Designing a minibinder against a plant serine/threonine kinase

A histidine sits on one of the target's helices, flanked by nonpolar side chains, among them phenylalanines from nearby loops. The target is a non-specific serine/threonine protein kinase from a flowering plant, possibly just one domain of it, and the binder is an 88-residue helical miniprotein. All the structures are predictions, and the binding outcomes are computed from them rather than measured.

Target: MQTNKEFFPTITVLHIFRQLCAGLKHMQNFDPPYAHNDVKPGNVLITHRKGQQPLALLMDFGSARPARKEIRSRAEALQIQEWAAEHCSAPFRAPELWDCPSHANIDERTDIWSLGCTLYAIMNIFVPLKIKCSS

Starting binder: SEELEREIEELMELLRSLGRDVSLFAEEEDMHNKVAGLLVYAGNIADELEEMAEESESPEEKRELERLARRVRRRIRRLKEQFRRARQ

Folding the sequences together gives this model.
């Protein structure tokens, strides 16, 4: 597996974005629904295939867990913040995981935040993506 | 194409093999990562096959792509069920 700094045409970025959304949606279709919790450019694998558009895949599901959690106390809010500090990459971490209210419902929208940050990074700065050639 | 067919057959074998492992080792910590990753990968492949079928101008190619997508989706459903049962 190899990483490159790469600037993509807009249409290719939109294709990557659509496929990452589809991947998250597949996780949300689990029972119970799951969140990836570490969406970032470094966890995107681009596979090049002859005669096909590249396939963009989410990788590294080590932080994946059930997406939904009701926070009912300050202690619970601090616990999820501590968990997020160890499992979610800081530049892409949703605000509700940085400063969780004492009464809140955390859900799969944390992945949506991270995906938006990932898209911004891919579109606007050089970021390393992992690239796999076929075979 | 030949490359796509090989990729699909490898995916099908991975889905079958993990289904057996899930039935035996569902409570191991890294099993959740493996299942989640493979289901997302397989889902993306099935979506792509369906998109290719929608864009194909060849009726034969369209039917084959739809058949492959259905095969992948059946294995996805089976793995999800195997994992759900093993955790109950």
């Amino acid at each position: 597996m190899q990483t490159n700094k790469e600037f993509f045409p807009t249409i290719t970025v939109l294709h990557i974005f659509r496929q990452l959304c589809a991947g998250l949606k597949h996780m949300q279709n689990f029972d119970p629904p799951y969140a990836h919790n570490d969406v970032k450019p470094g966890n995107v694998l681009i596979t090049h295939r002859k005669g096909q558009q590249p396939l963009a895949l989410l990788m590294d599901f080590g932080s994946a867990r059930p997406a939904r959690k009701e926070i009912r106390s300050r202690a619970e809010a601090l616990q999820i913040q501590e968990w997020a500090a160890e499992h979610c990459s800081a530049p892409f971490r949703a605000p509700e995981l940085w400063d969780c209210p004492s009464h809140a419902n955390i859900d799969e929208r944390t992945d949506i935040w991270s995906l938006g940050c990932t898209l911004y990074a891919i579109m606007n700065i050089f970021v390393p993506l992992k690239i796999k050639c076929s075979s | 194409s030949e490359e796509l067919e090989r990729e699909i057959e490898e995916l099908m074998e991975l889905l079958r093999s993990l289904g057996r492992d899930v039935s035996l080792f569902a409570e191991e910590e890294d099993m959740h990562n493996k299942v989640a990753g493979l289901l997302v990968y397989a889902g993306n492949i099935a979506d792509e096959l369906e998109e290719m079928a929608e864009e194909s101008e060849s009726p034969e190619e369209k039917r084959e792509l739809e058949r492959l997508a259905r095969r992948v989706r059946r294995r996805i459903r089976r793995l999800k069920e195997q994992f759900r049962r093993a955790r109950q």

The binder lays its third helix across that histidine, His26, and the nonpolar surface formed by the target's Met27, Phe30, Leu55, Leu57 and Phe61. Each trial makes replacements in the parent, meaning the best design so far.

Trial 1 changes Glu7 to Ile and Asn44 to Ala. Binder Glu7 forms a salt bridge with target Arg49, and Asn44 rests against target Leu57. The mutant should bind far less avidly than the parent. It has no reliable pose. Losing either the charge pair or the packing could be responsible.

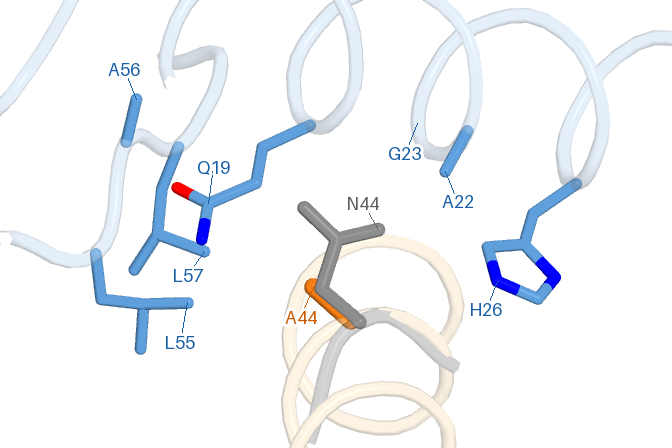
Asn44 to Ala near target Ala22, His26 and Leu57, with the old side chain gray, the new one orange and target residues blue. Dashes in these pictures mark polar contacts in a single prediction; the text follows the consensus of the predictions, so the two can differ.

Trial 2 changes Arg87 to Glu, on the fourth helix, where the arginine grazes target Tyr34. Next to the parent, this variant is predicted to bind worse. Its placement is uncertain, but an acid here may be unwelcome near the target loop that carries Asp31.

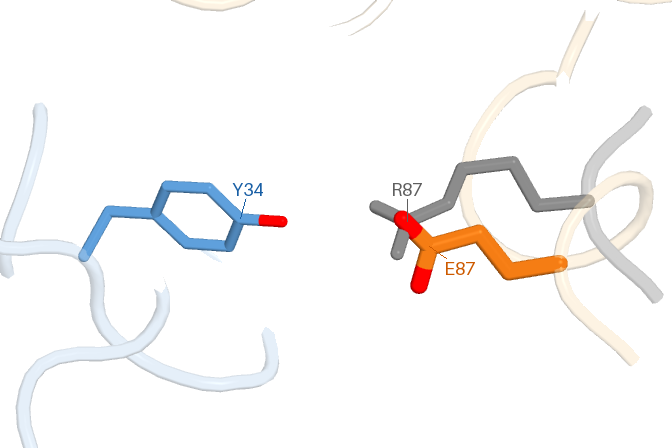
Arg87 to Glu beside target Tyr34.

Trial 3 changes Asn33 to Val, where the third helix leans on target Phe61. The predicted effect on binding is about nil, so the parent stays. Valine also packs on Phe61, which suggests that the amide is dispensable. Elsewhere contacts are traded: binder Asp21 pairs with target Lys132, for example, while Glu7 lets go of Arg49.

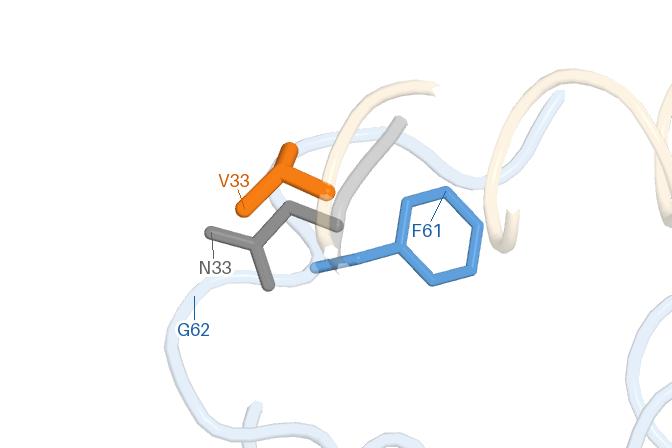
Asn33 to Val beside target Phe61 and Gly62.

Trial 4 changes Glu48 to Lys, at a third-helix position that forms a salt bridge with target Arg49. The variant is modelled to engage the target less strongly than the parent. No dependable pose emerges, and the likely cause is that an attraction has become a repulsion between positive charges.

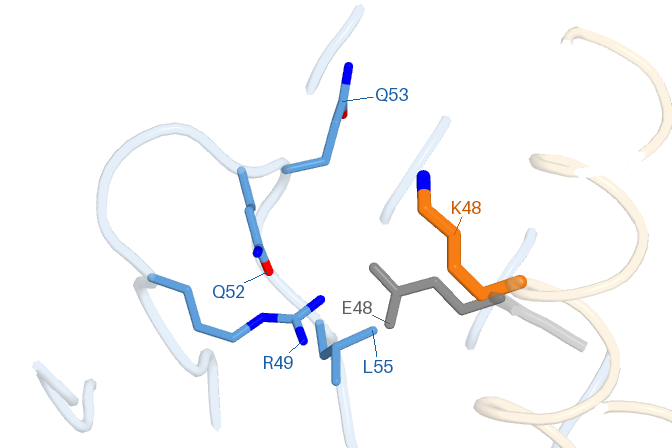
Glu48 to Lys near target Arg49, Gln52 and Leu55.

Trial 5 changes Gly43 to Glu and Lys80 to Met. The backbone of Gly43 hydrogen-bonds to target His26, while Lys80 brushes target Asn29 and Phe30. This mutant is expected to bind less avidly than the parent. Its pose is unresolved. Glutamate may crowd the histidine, though the methionine could also be to blame.

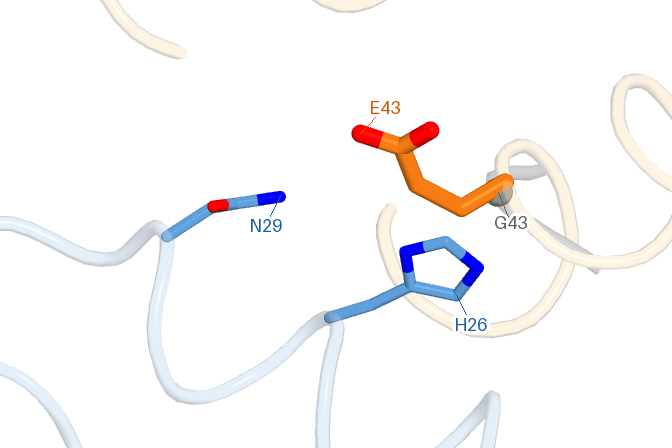
Gly43 to Glu beside target His26 and Asn29.

Trial 6 changes Gly43 to Ala and Arg87 to Ile, revisiting the backbone bond to target His26 and the light touch on Tyr34. Against the parent, predicted binding is worse. The binder again has no trustworthy placement. Even a methyl group may hinder the approach to His26, but neither Gly43 variant tests that alone.

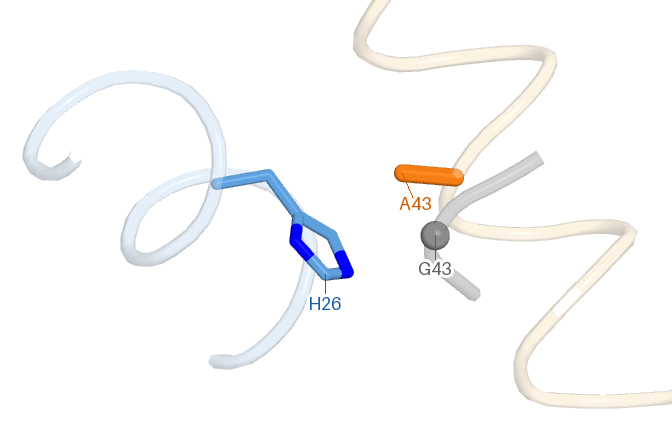
Gly43 to Ala beside target His26.

Trial 7 changes Val40 to Ile, in the middle of the third helix, where valine nestles against target Gly23, Met27 and Phe61. The predicted effect is strongly unfavorable. One added carbon leaves the model without a convincing pose, so valine probably fills the available space already.

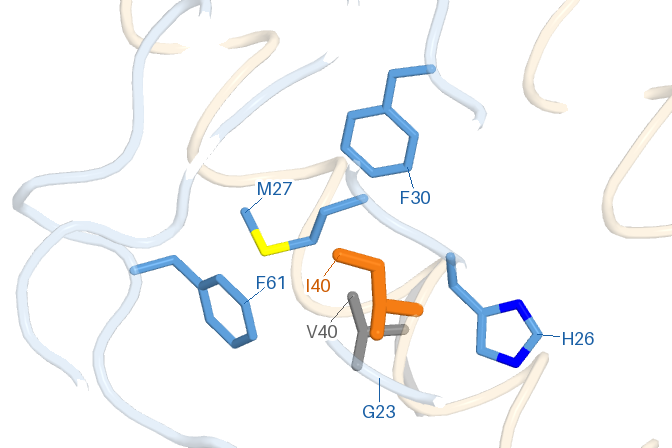
Val40 to Ile, placed on the parent's pose, among target Gly23, Met27, Phe30 and Phe61.

Trial 8 changes Gly37 to Gln and Arg87 to Val. The old residues only skim target Phe61 and Tyr34, respectively. The variant should engage the target about as strongly as the parent, which is kept. Gln37 packs on Phe61, while Val87 makes no lasting contact. A gain may offset a loss, or both may matter little. Either way, arginine is not indispensable at 87 in this design.

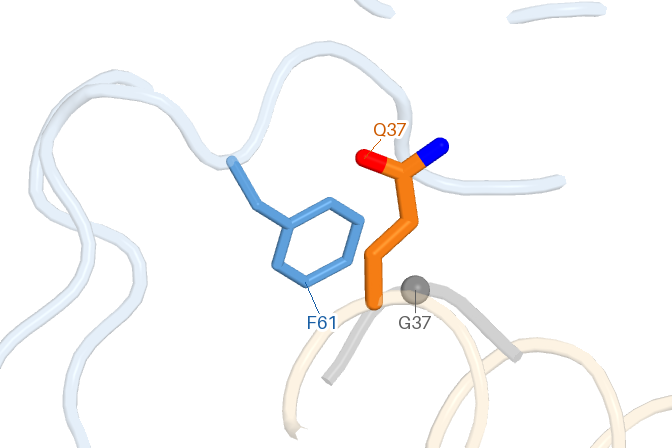
Gly37 to Gln beside target Phe61.

Trial 9 changes Asn44 to Leu and Ser58 to Asp. Asn44 lies against target Leu57, and Ser58 is in a loop with no regular target contact. The mutant is predicted to bind more avidly and becomes the parent. Leu44 packs on target Ala22 and His26, Asp58 stays clear, and binder Glu51 loses its salt bridge to target Arg18. Leucine plausibly suits this largely nonpolar spot better than an amide, although its effect is not isolated.

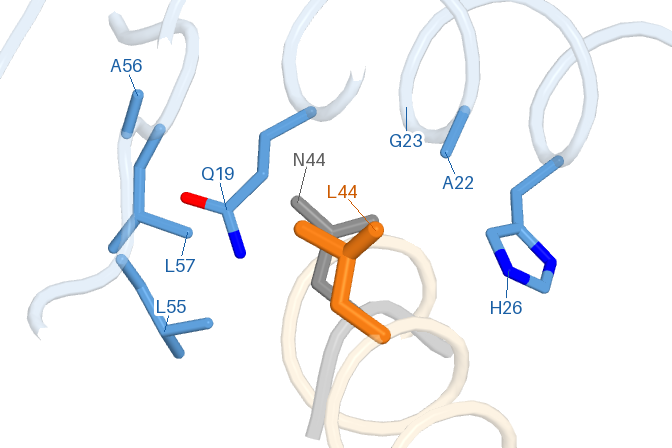
Asn44 to Leu near target Ala22, His26 and Leu57.

Trial 10 changes Arg77 to Lys, at a fourth-helix position without a persistent target contact. Relative to the parent, it should bind about equally well, and it is not kept. Lysine preserves the charge and also stays off the target. The bridge from Glu51 to Arg18 returns with no evident benefit.

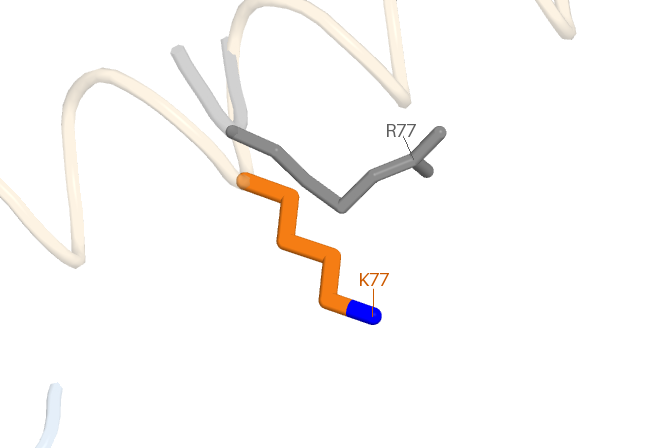
Arg77 to Lys, with no target residue close enough to draw.

Trial 11 changes Glu7 to Lys, on the first helix, where the glutamate pairs with target Arg49. For predicted binding, this is highly unfavorable. The model cannot settle on a pose, which would fit lysine both removing the pair and repelling the arginine.

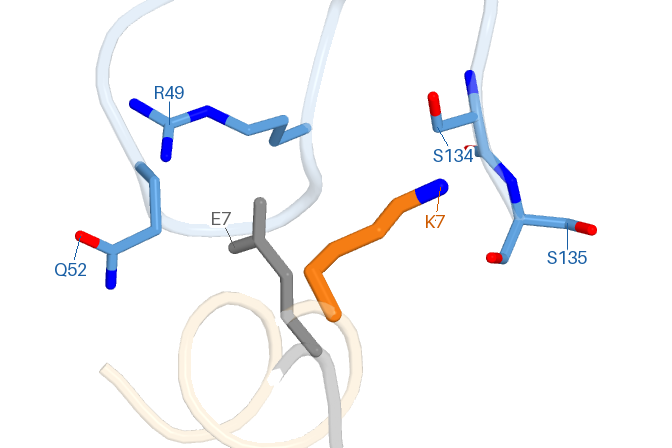
Glu7 to Lys, placed on the parent's pose, near target Arg49 and Gln52.

Trial 12 changes Glu7 to Ser, putting a small neutral residue in place of that same partner of Arg49. The variant is computed to engage the target far less strongly than the parent. It too lacks a credible pose. Repulsion therefore cannot be the whole story, and the glutamate itself seems to contribute.

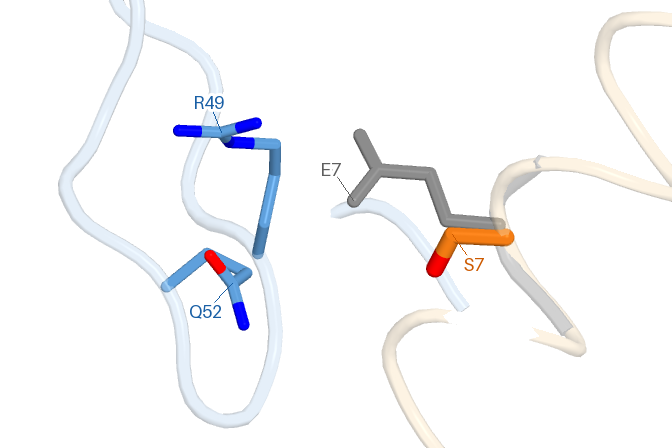
Glu7 to Ser, placed on the parent's pose, near target Arg49 and Gln52.

Trial 13 changes Glu7 to Asp and Glu10 to Leu. Glu7 bridges to target Arg49, whereas Glu10 has no consistent contact. The mutant should bind much less avidly than the parent. No reliable pose results. Aspartate may be too short to stand in for glutamate, but the loss of charge at 10 confounds that reading.

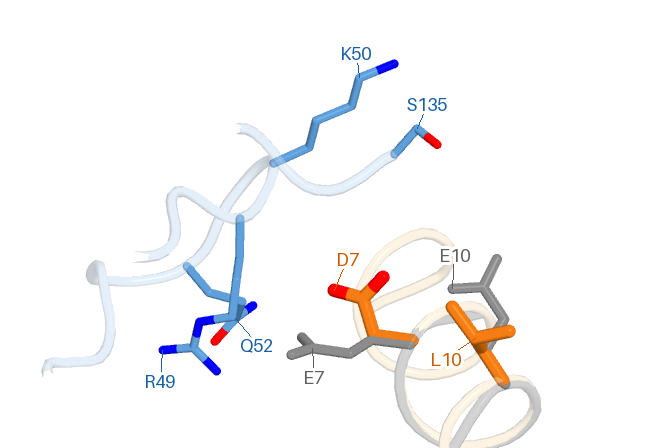
Glu7 to Asp and Glu10 to Leu, placed on the parent's pose, near target Arg49, Lys50 and Gln52.

Trial 14 changes Ala36 to Arg and Val40 to Trp. Ala36 sits against target Phe30 and Phe61, and Val40 against Gly23 and Phe61. Compared with the parent, the variant is predicted to bind far worse. Its placement is unclear. Both new side chains probably overfill a snug interface, in keeping with the result for isoleucine at 40.

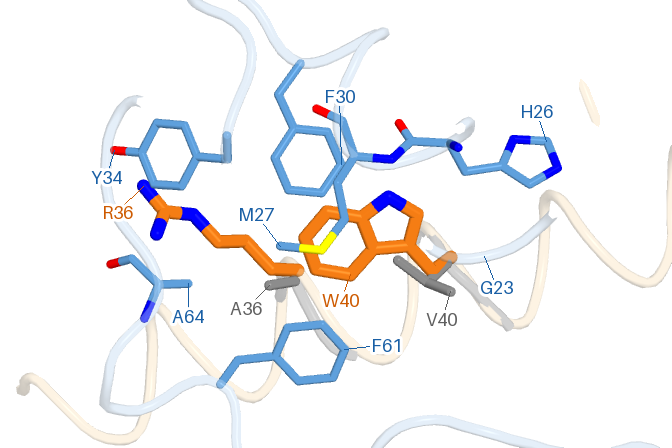
Val40 to Trp and Ala36 to Arg, placed on the parent's pose, among target Gly23, Phe30 and Phe61.

Trial 15 changes Ile8 to Val and Ala46 to Leu, on the first and third helices, neither in sustained contact with the target. The predicted effect is strongly favorable, and both are carried forward. The new residues also stay off the target, but binder Arg87 gains a hydrogen bond to Tyr34. Repacking within the binder might position its helices better, though the contacts neither establish that nor separate the two replacements.

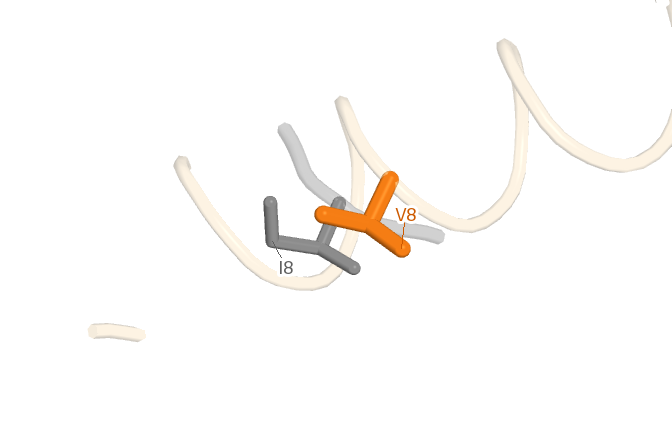
Ile8 to Val, with no target residue close enough to draw.

Trial 16 changes Leu44 to Phe and Arg84 to Asn. Leu44 packs on target Ala22, and Arg84 just reaches target Asp31. The variant is expected to engage the target much less strongly than the parent. There is no firm pose to inspect. The ring may be too bulky, or the loss of a positive charge near Asp31 may hurt.

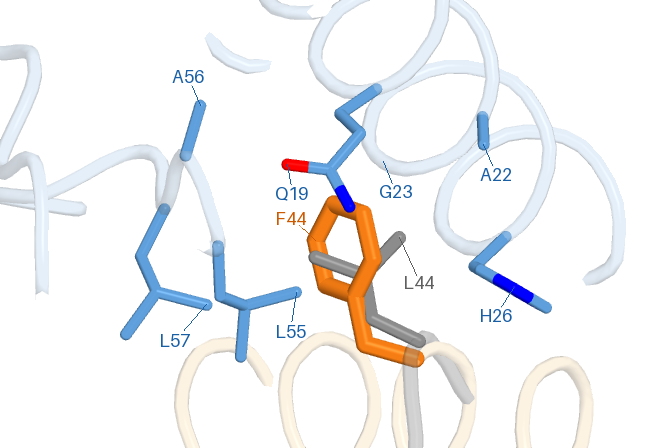
Leu44 to Phe near target Ala22, His26 and Leu57.

Trial 17 changes Gln82 to Arg, at a fourth-helix position that makes no regular contact with the target. The mutant should bind far more avidly and becomes the parent. Arg82 stays off the target too, yet binder His32 now packs on Ala64 and Lys80 hydrogen-bonds to the backbone of Asn29. Meanwhile, Glu3 leaves target Lys50, Glu7 loses its bridge to Arg49, and binder Arg20 moves near that like-charged arginine. The benefit appears indirect, perhaps from a shift in how the binder sits.

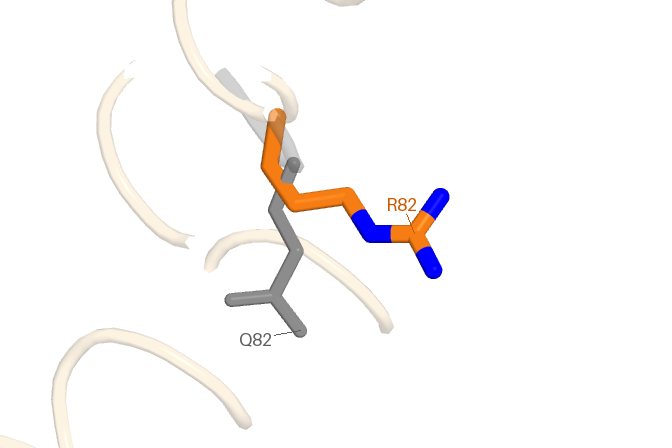
Gln82 to Arg, with no target residue close enough to draw.

Trial 18 changes Leu39 to Val, where the third helix packs on target Phe30. Next to the parent, this variant is predicted to bind worse. Valine still touches Phe30, but Arg84 loses its salt bridge to Asp31 and Arg87 its hydrogen bond to Tyr34. The first helix gains contacts with target Gln52 and Arg49, which do not compensate. The shorter side chain may let the binder tilt away from the Phe30 loop.

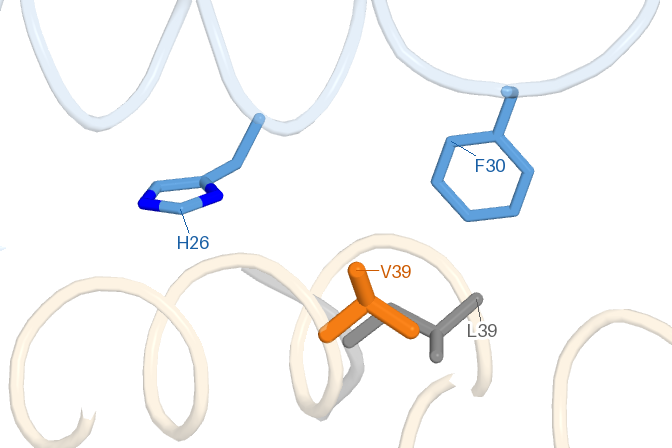
Leu39 to Val beside target His26 and Phe30.

The best design is the one from trial 17, with a confidently modelled interface and far better predicted binding than the start. It carries Ile8 to Val, Asn44 to Leu, Ala46 to Leu, Ser58 to Asp and Gln82 to Arg.

Final binder: SEELEREVEELMELLRSLGRDVSLFAEEEDMHNKVAGLLVYAGLILDELEEMAEESEDPEEKRELERLARRVRRRIRRLKERFRRARQ

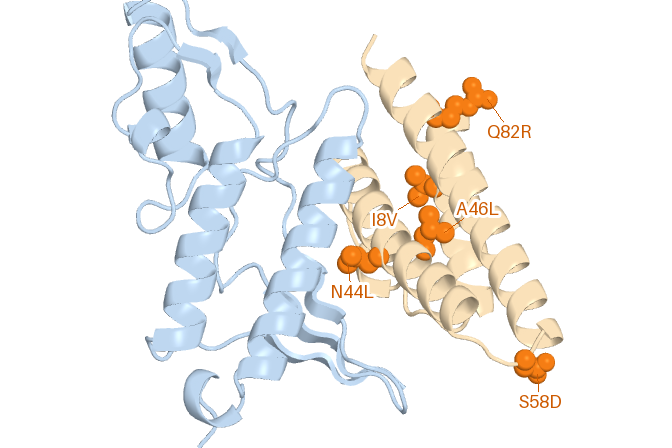
The final complex, with the target pale blue, the binder pale orange and side chains that differ from the start as orange spheres.

The predictions favor a closely fitted third helix on this target. That means valine at binder position 40 against Gly23, Met27 and Phe61, leucine at 39 on Phe30, and Tyr41 over Leu55 and Leu57. Ala36, Gly43 and Leu44 also look suitable, though their alternatives were only tested alongside other replacements. Binder Asp47 hydrogen-bonds to His26, while position 33 accepts asparagine or valine.

Around that core, the predictions favor an acid at 48 facing target Arg49. Glu7 is worth keeping because every variant replacing it fares far worse, although its salt bridge is absent from the best model. On the fourth helix, Lys80, Phe83, Arg84 and Arg87 hold the target's stretch from Asn29 to Tyr34. Positions off the interface count too, as Arg82 and the pairing of Val8 with Leu46 show. The things to avoid are extra bulk at 40, shortening Leu39 to valine, positive charge at 7 or 48, and an acid at 87.